User: The target is a TNase-like domain-containing protein from the Cyanobacteriota/Melainabacteria group.

Target sequence: MKKFLIIVLTMFLNLSAFASERVQVTLSRIYDGDTIEVINEQNVKENIRLIGIDCFETKEIHRAYTQAYKNKMSIEEVTAKGVQQKKALVKLFETNNKKHLYLLRQGKDAYGRTLGIIYLGRLNINQYMLKSGNAMEYVYIKQ

Starting nanobody, numbered sequentially along the chain: DVQLQASGGGSVQAGGSLRLSCVASQNINDFMFMGWYRQVPGSQRERVALIFDDVTLYAGSVEGRFTISRDNAKNSIYLQMNNLKPEDSAVYYCRALDNNDYWGQGTQVTVSS

Computed backbone of the complex, before any changes:
């Protein structure tokens, strides 16, 4: 009895700690389909890389040429698809502009951006972008 | 405390053109979204065009005919409306969105056959 109560209480406390990691934020900018800027819970701007997805670049920068090569696309096709993917994210935020926005942090990338999951109310927008065909799957491979 | 002043409405024959203007009381770079919406009496307000940074969105019914643009120096956005049709007749509203939602006064557009 006492041992079972201790295990249940410990599990409950762990669940509460996990649930408190999600923080309310405010959208500040959308850079592309997988990268946004928010105003965080400390009223500081924070760049968020949407974990688990990848989008094409919207401009002819070095990574866009890499994407063109890897995907057997022209640079024009890459940037056009990147703009389409960004537009889908812009539309999602505009249509849901009255819903609360939440960030679940998952770490930092090599560039110092927060790797994160973004929720519009209950909607996981990382998964929404993938399921709607407006992002590609990206599996982080550590090391 | 944000004010949006829309202008440029009027009457025009089908196939004609009009240019709407919206002047904001503050720097338009401070807004996340700006756009044009329209409403016909008895209907809900619908999005016509949206601008966010370098991204523009259009309603399908106006794509290729309407162009949204911005002029940061004049704190203004514009809607160039070409090849106007009678179904484009509505009150047109300017909108700006940051943490708050701001609407301008409407400007009437009337397109006659």

Every structure and binding outcome here comes from computation rather than experiment.

The first round puts tryptophan in place of the binder's Phe33, a CDR1 residue resting on the target's Val90 and Glu94. Is the predicted effect on affinity positive, negative, or null?

Model: Strongly negative. No reliable bound arrangement emerges, so there are no new contacts to interpret. The larger ring may not fit against the target helix.

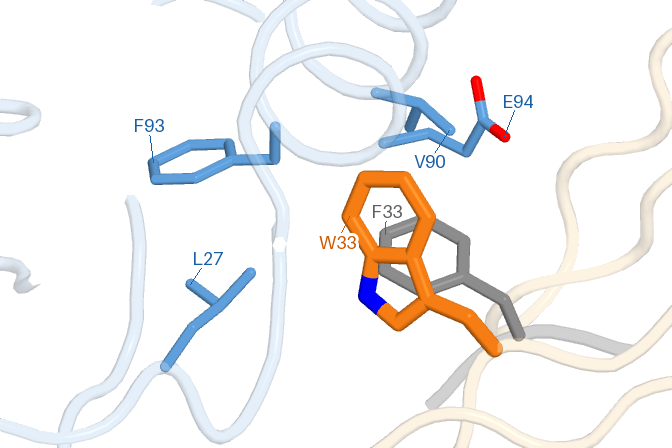
Tryptophan (orange) in place of Phe33 (gray), with the target's Leu27, Val90, Phe93 and Glu94 in blue. In every panel, a dashed line is a polar contact in that particular model; the text follows the consensus of the predictions, so the two can differ.

User: In CDR2, Phe52 touches the target's Ile30 and Val90. Does glycine in its place help or hurt?

Model: Neither, by prediction, so the starting design stays. Glycine makes no lasting contact with the target, which suggests that the ring brings little net benefit.

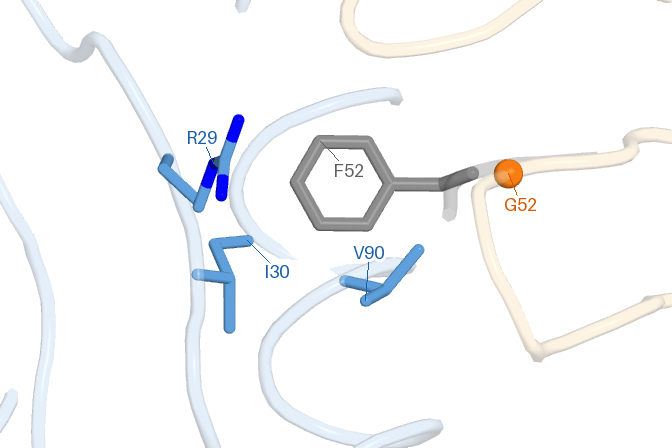
Glycine in place of Phe52, with the target's Arg29, Ile30 and Val90.

User: Asp101 in CDR3 only grazes the target's Asn97 and Lys98. Is a variant with threonine in its place predicted to bind better?

Model: No, predicted worse. The modelled complex is too uncertain to show what threonine does, and the aspartate's marginal contacts do not readily explain the loss.

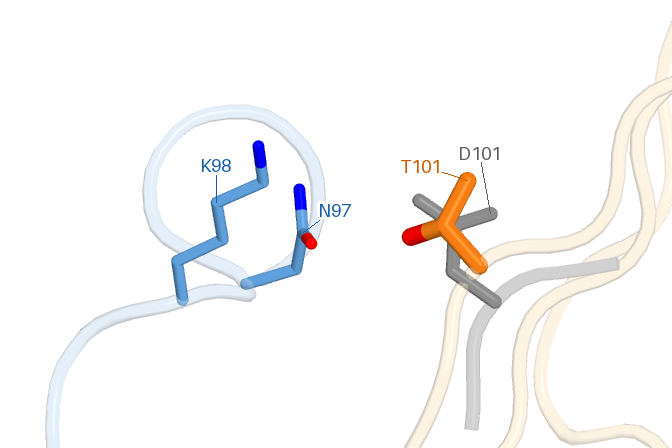
Threonine in place of Asp101, with the target's Asn97 and Lys98.

User: This round puts alanine in place of the binder's Phe52, removing the ring from the target's Ile30 and Val90. Is the effect positive, negative, or null?

Model: Positive for predicted affinity, making this the best design so far. Ala52 keeps the contact with Val90. Since glycine only matches phenylalanine, a methyl group may offer useful packing without the crowding of a ring or the flexibility of glycine.

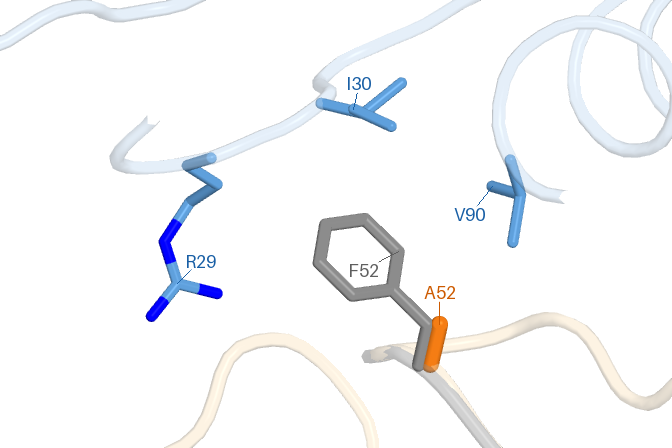
Alanine in place of Phe52, shown with target residues Arg29, Ile30 and Val90.

User: With Ala52 carried forward, CDR2's Asp54 forms a salt bridge to the target's Lys86. Does asparagine in place of Asp54 help or hurt?

Model: Neither: predicted binding is about the same, and Asp54 stays. Asparagine hydrogen-bonds to the target's Thr58 and Lys86, which plausibly makes up for the lost charge pairing.

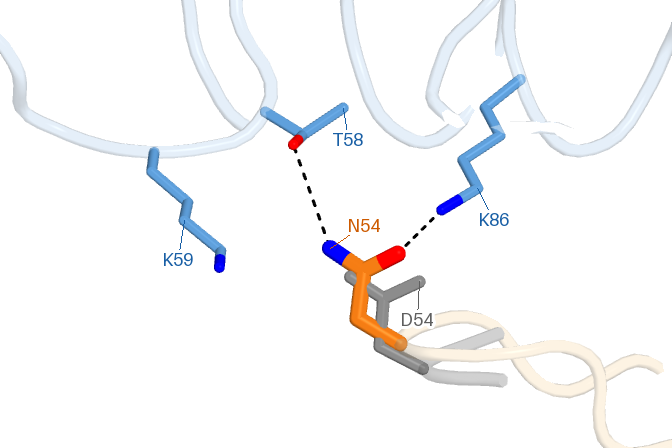
Asparagine in place of Asp54, with the target's Thr58, Lys59 and Lys86.

User: Arg95 in CDR3 makes a salt bridge with the target's Glu94 and a hydrogen bond to its Asn97. Is the design predicted to bind better with glutamine in place of Arg95?

Model: No, predicted far worse. Glutamine has no consistent hold on the target. The hydrogen bonds from the binder's Thr56 backbone to target Lys87 and from the binder's Asp101 to target Asn97 also disappear. Arginine's reach and charge therefore seem to steady the wider interface.

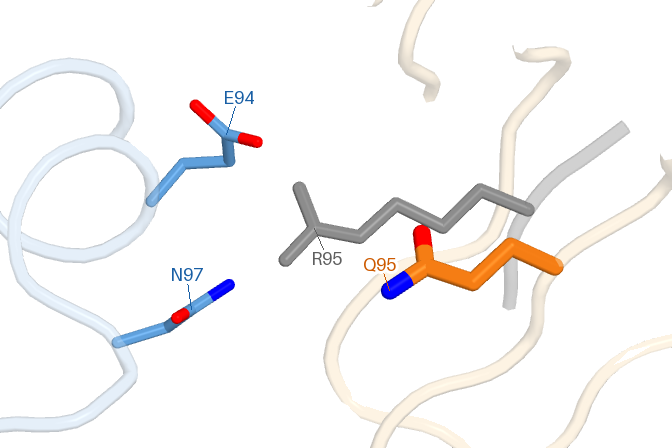
Glutamine in place of Arg95, with the target's Glu94 and Asn97.

User: Met32 in CDR1 lies against Leu27 and Ser28 on a target strand. Is the effect of isoleucine in its place positive, negative, or null?

Model: Positive in the predictions, so Ile32 joins Ala52 in the best design so far. It keeps both contacts and also reaches the target's Ile30. A stiffer, branched side chain probably sits more snugly on this hydrophobic stretch.

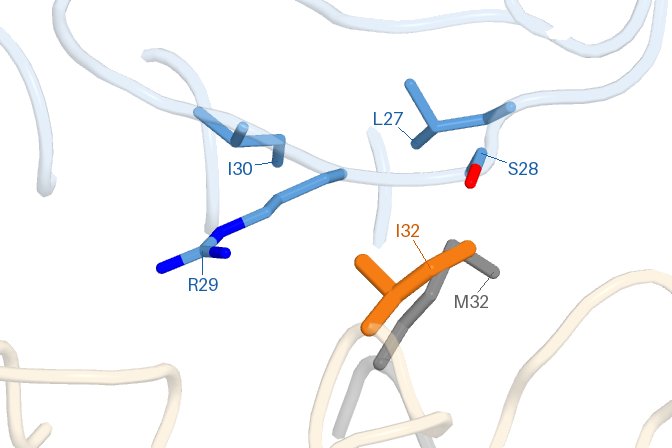
Isoleucine in place of Met32, with target residues Leu27, Ser28, Arg29 and Ile30.

User: The binder's Asn29, also in CDR1, has no persistent contact with the target. Does arginine in its place help or hurt?

Model: Neither, as modelled, and the substitution is not kept. Arginine finds no regular partner either, so the position probably lies outside the working interface.

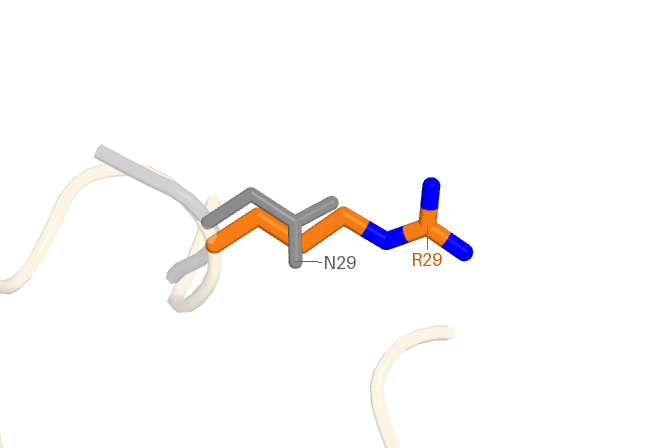
Arginine in place of the binder's Asn29, with no target residue near enough to draw.

User: Val55 in CDR2 nestles against Val83, Lys86 and Lys87 on the target helix. Is a variant with tryptophan in place of Val55 predicted to be the better binder?

Model: No, predicted much worse. The nanobody can no longer be placed on the target with confidence. A likely reason is that an indole needs far more room than this closely packed spot offers.

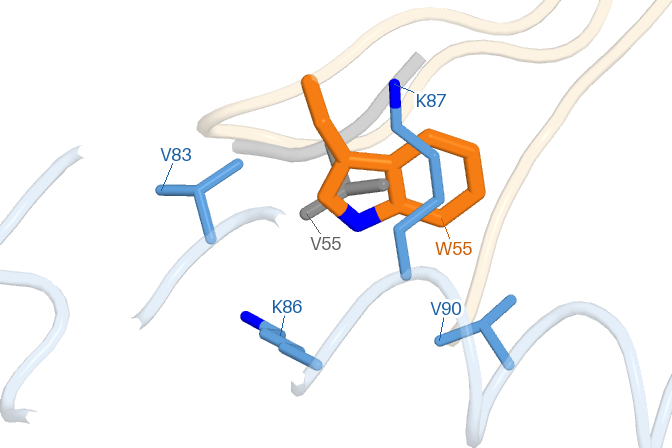
Tryptophan in place of Val55, with the target's Val83, Lys86, Lys87 and Val90.

User: The binder's Phe33 now rests on the target's Glu94. Is the effect of tyrosine in its place positive, negative, or null?

Model: Essentially null for predicted affinity, so Phe33 remains. Tyrosine lies against Glu94 too. The site apparently accepts an added hydroxyl without rewarding it, whereas tryptophan's fused rings seem too much.

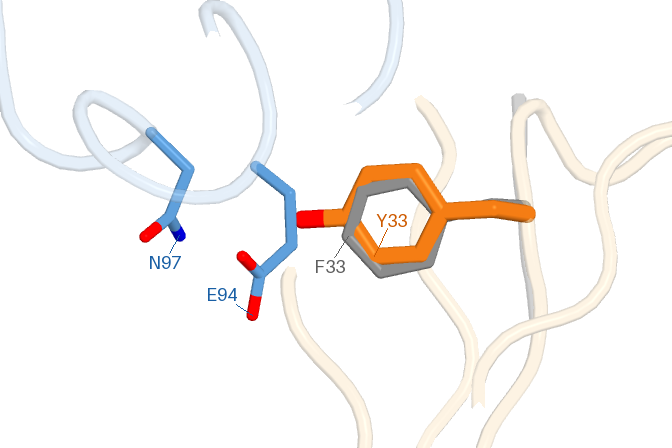
Tyrosine in place of Phe33, with the target's Glu94 and Asn97.

User: Leu57 in CDR2 leans on the target's Lys87 and Lys91. Does phenylalanine in place of Leu57 help or hurt?

Model: It hurts predicted binding. The ring touches the target's Lys87 and Val90 but gives up Lys91. Lysine's long carbon stem offers a nonpolar surface, and a flat ring may fit between these stems less well than leucine does.

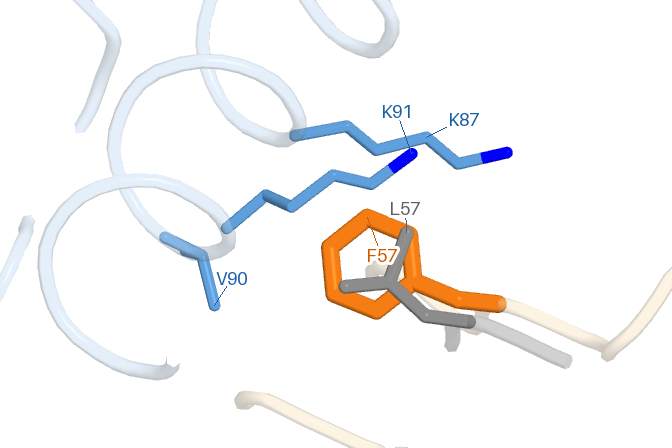
Phenylalanine in place of Leu57, with the target's Lys87, Val90 and Lys91.

User: This round puts isoleucine in place of Leu57, against those same target lysines. Is that variant predicted to bind better?

Model: Yes, predicted better, and it becomes the best design so far. Ile57 retains both lysines and adds the target's Val90, suggesting that branching nearer the backbone suits this helix. The binder's framework Arg47 also no longer sits close to the like-charged target Lys91, so reduced repulsion may contribute.

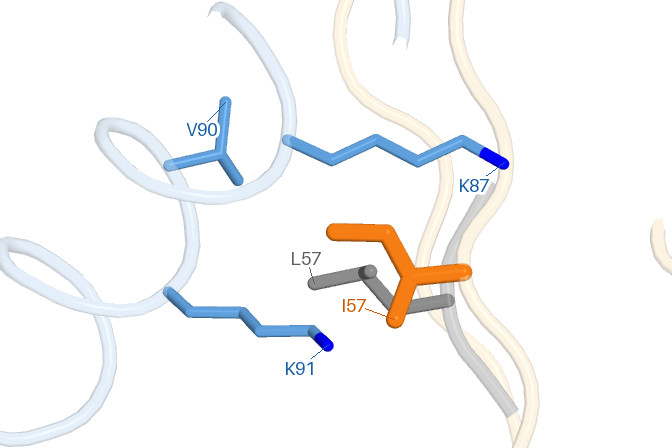
Isoleucine in place of Leu57, shown with target residues Lys87, Val90 and Lys91.

User: With Ile57 kept, CDR2's Asp53 forms salt bridges to the target's Arg29 and Lys86. Is the effect of tyrosine in place of Asp53 positive, negative, or null?

Model: Negative, with a large predicted loss. Tyrosine lies against Arg29, but both salt bridges are gone. Aromatic packing appears to be a poor replacement for a negative charge between these basic residues.

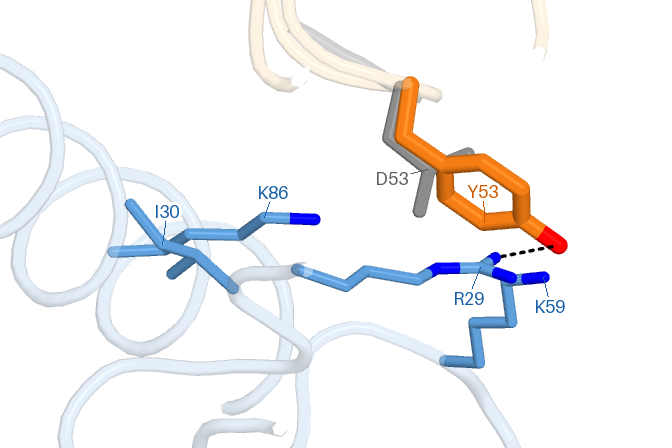
Tyrosine in place of Asp53, with the target's Arg29, Ile30, Lys59 and Lys86.

User: The binder's Val55 now contacts the target's Lys86 and Lys87. Does proline in its place help or hurt?

Model: It is predicted to hurt badly. Proline touches the same lysines, but the binder's Ala52 loses contact with target Val90, and the binder's Arg47 is again near target Lys91. Proline's constrained backbone may reshape CDR2 and shift how the nanobody sits.

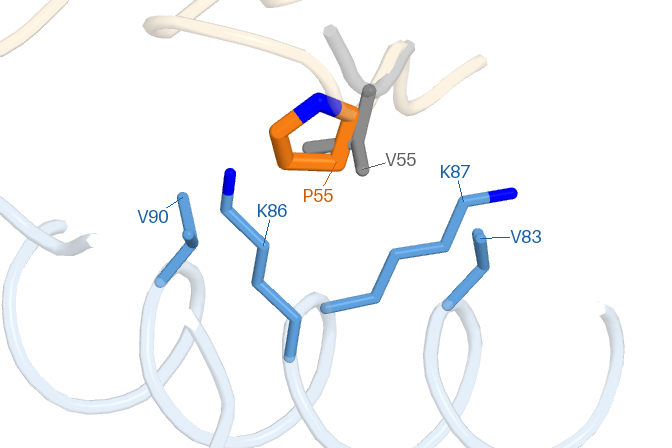
Proline in place of Val55, with target residues Val83, Lys86, Lys87 and Val90.

User: The binder's Asp54 still pairs with the target's Lys86. Is a variant with arginine in place of Asp54 predicted to be the better binder?

Model: No, predicted far worse. The salt bridge is lost, and arginine presses against Lys59 in a target loop, bringing positive charges together. Since neutral asparagine is tolerated here, repulsion or added bulk is a likelier cause than the missing negative charge alone.

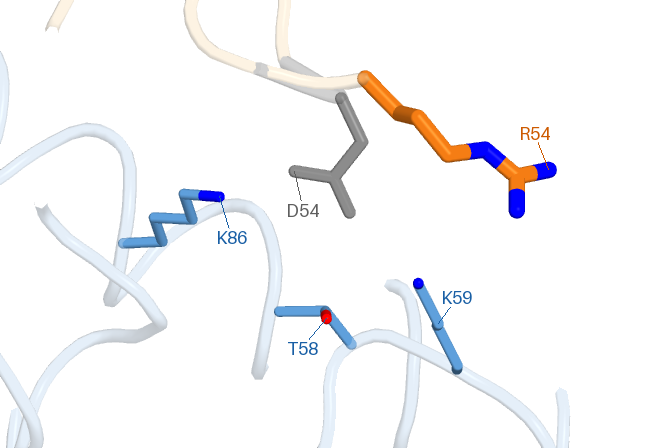
Arginine in place of Asp54, with the target's Thr58, Lys59 and Lys86.

User: Which design is best overall?

Model: The one with isoleucine in place of Met32, alanine in place of Phe52 and isoleucine in place of Leu57. It is predicted to bind far better than the starting nanobody, and its interface is modelled with confidence.

Final sequence: DVQLQASGGGSVQAGGSLRLSCVASQNINDFIFMGWYRQVPGSQRERVALIADDVTIYAGSVEGRFTISRDNAKNSIYLQMNNLKPEDSAVYYCRALDNNDYWGQGTQVTVSS

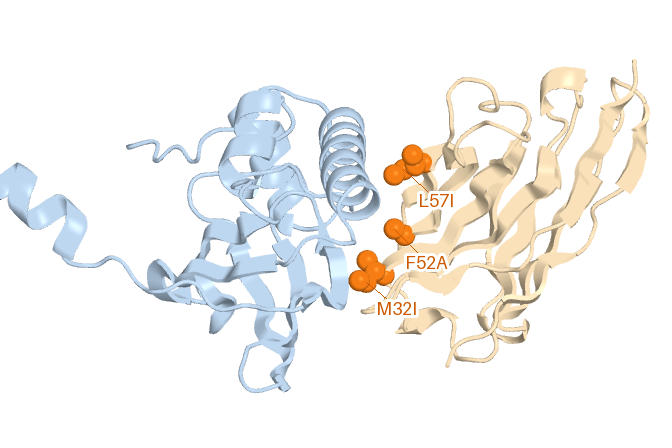
The whole final complex, with the target pale blue, the binder pale orange and the side chains that differ from the start as orange spheres.

User: What does this target want from a binder?

Model: The predictions favor compact nonpolar side chains for packing. The binder's Ile32 covers Leu27 and Ile30 on the target strand, while its Ala52, Val55 and Ile57 line the target helix around Lys86, Lys87, Val90 and Lys91.

They also favor complementary charges. The binder's Asp53 pairs with the target's Arg29 and Lys86, and binder position 54 accepts aspartate or asparagine. The binder's Arg95 holds the target's Glu94 and Asn97, with Asp101 also bonding to that asparagine. Phenylalanine or tyrosine suits binder position 33 beside Glu94. The binder's Tyr37, Arg47 and Leu50 meet that glutamate too, though no round tests them.

The predictions argue against tryptophan at binder positions 33 and 55, proline at 55, phenylalanine at 57 and arginine at 54, and against giving up Asp53, Arg95 or Asp101.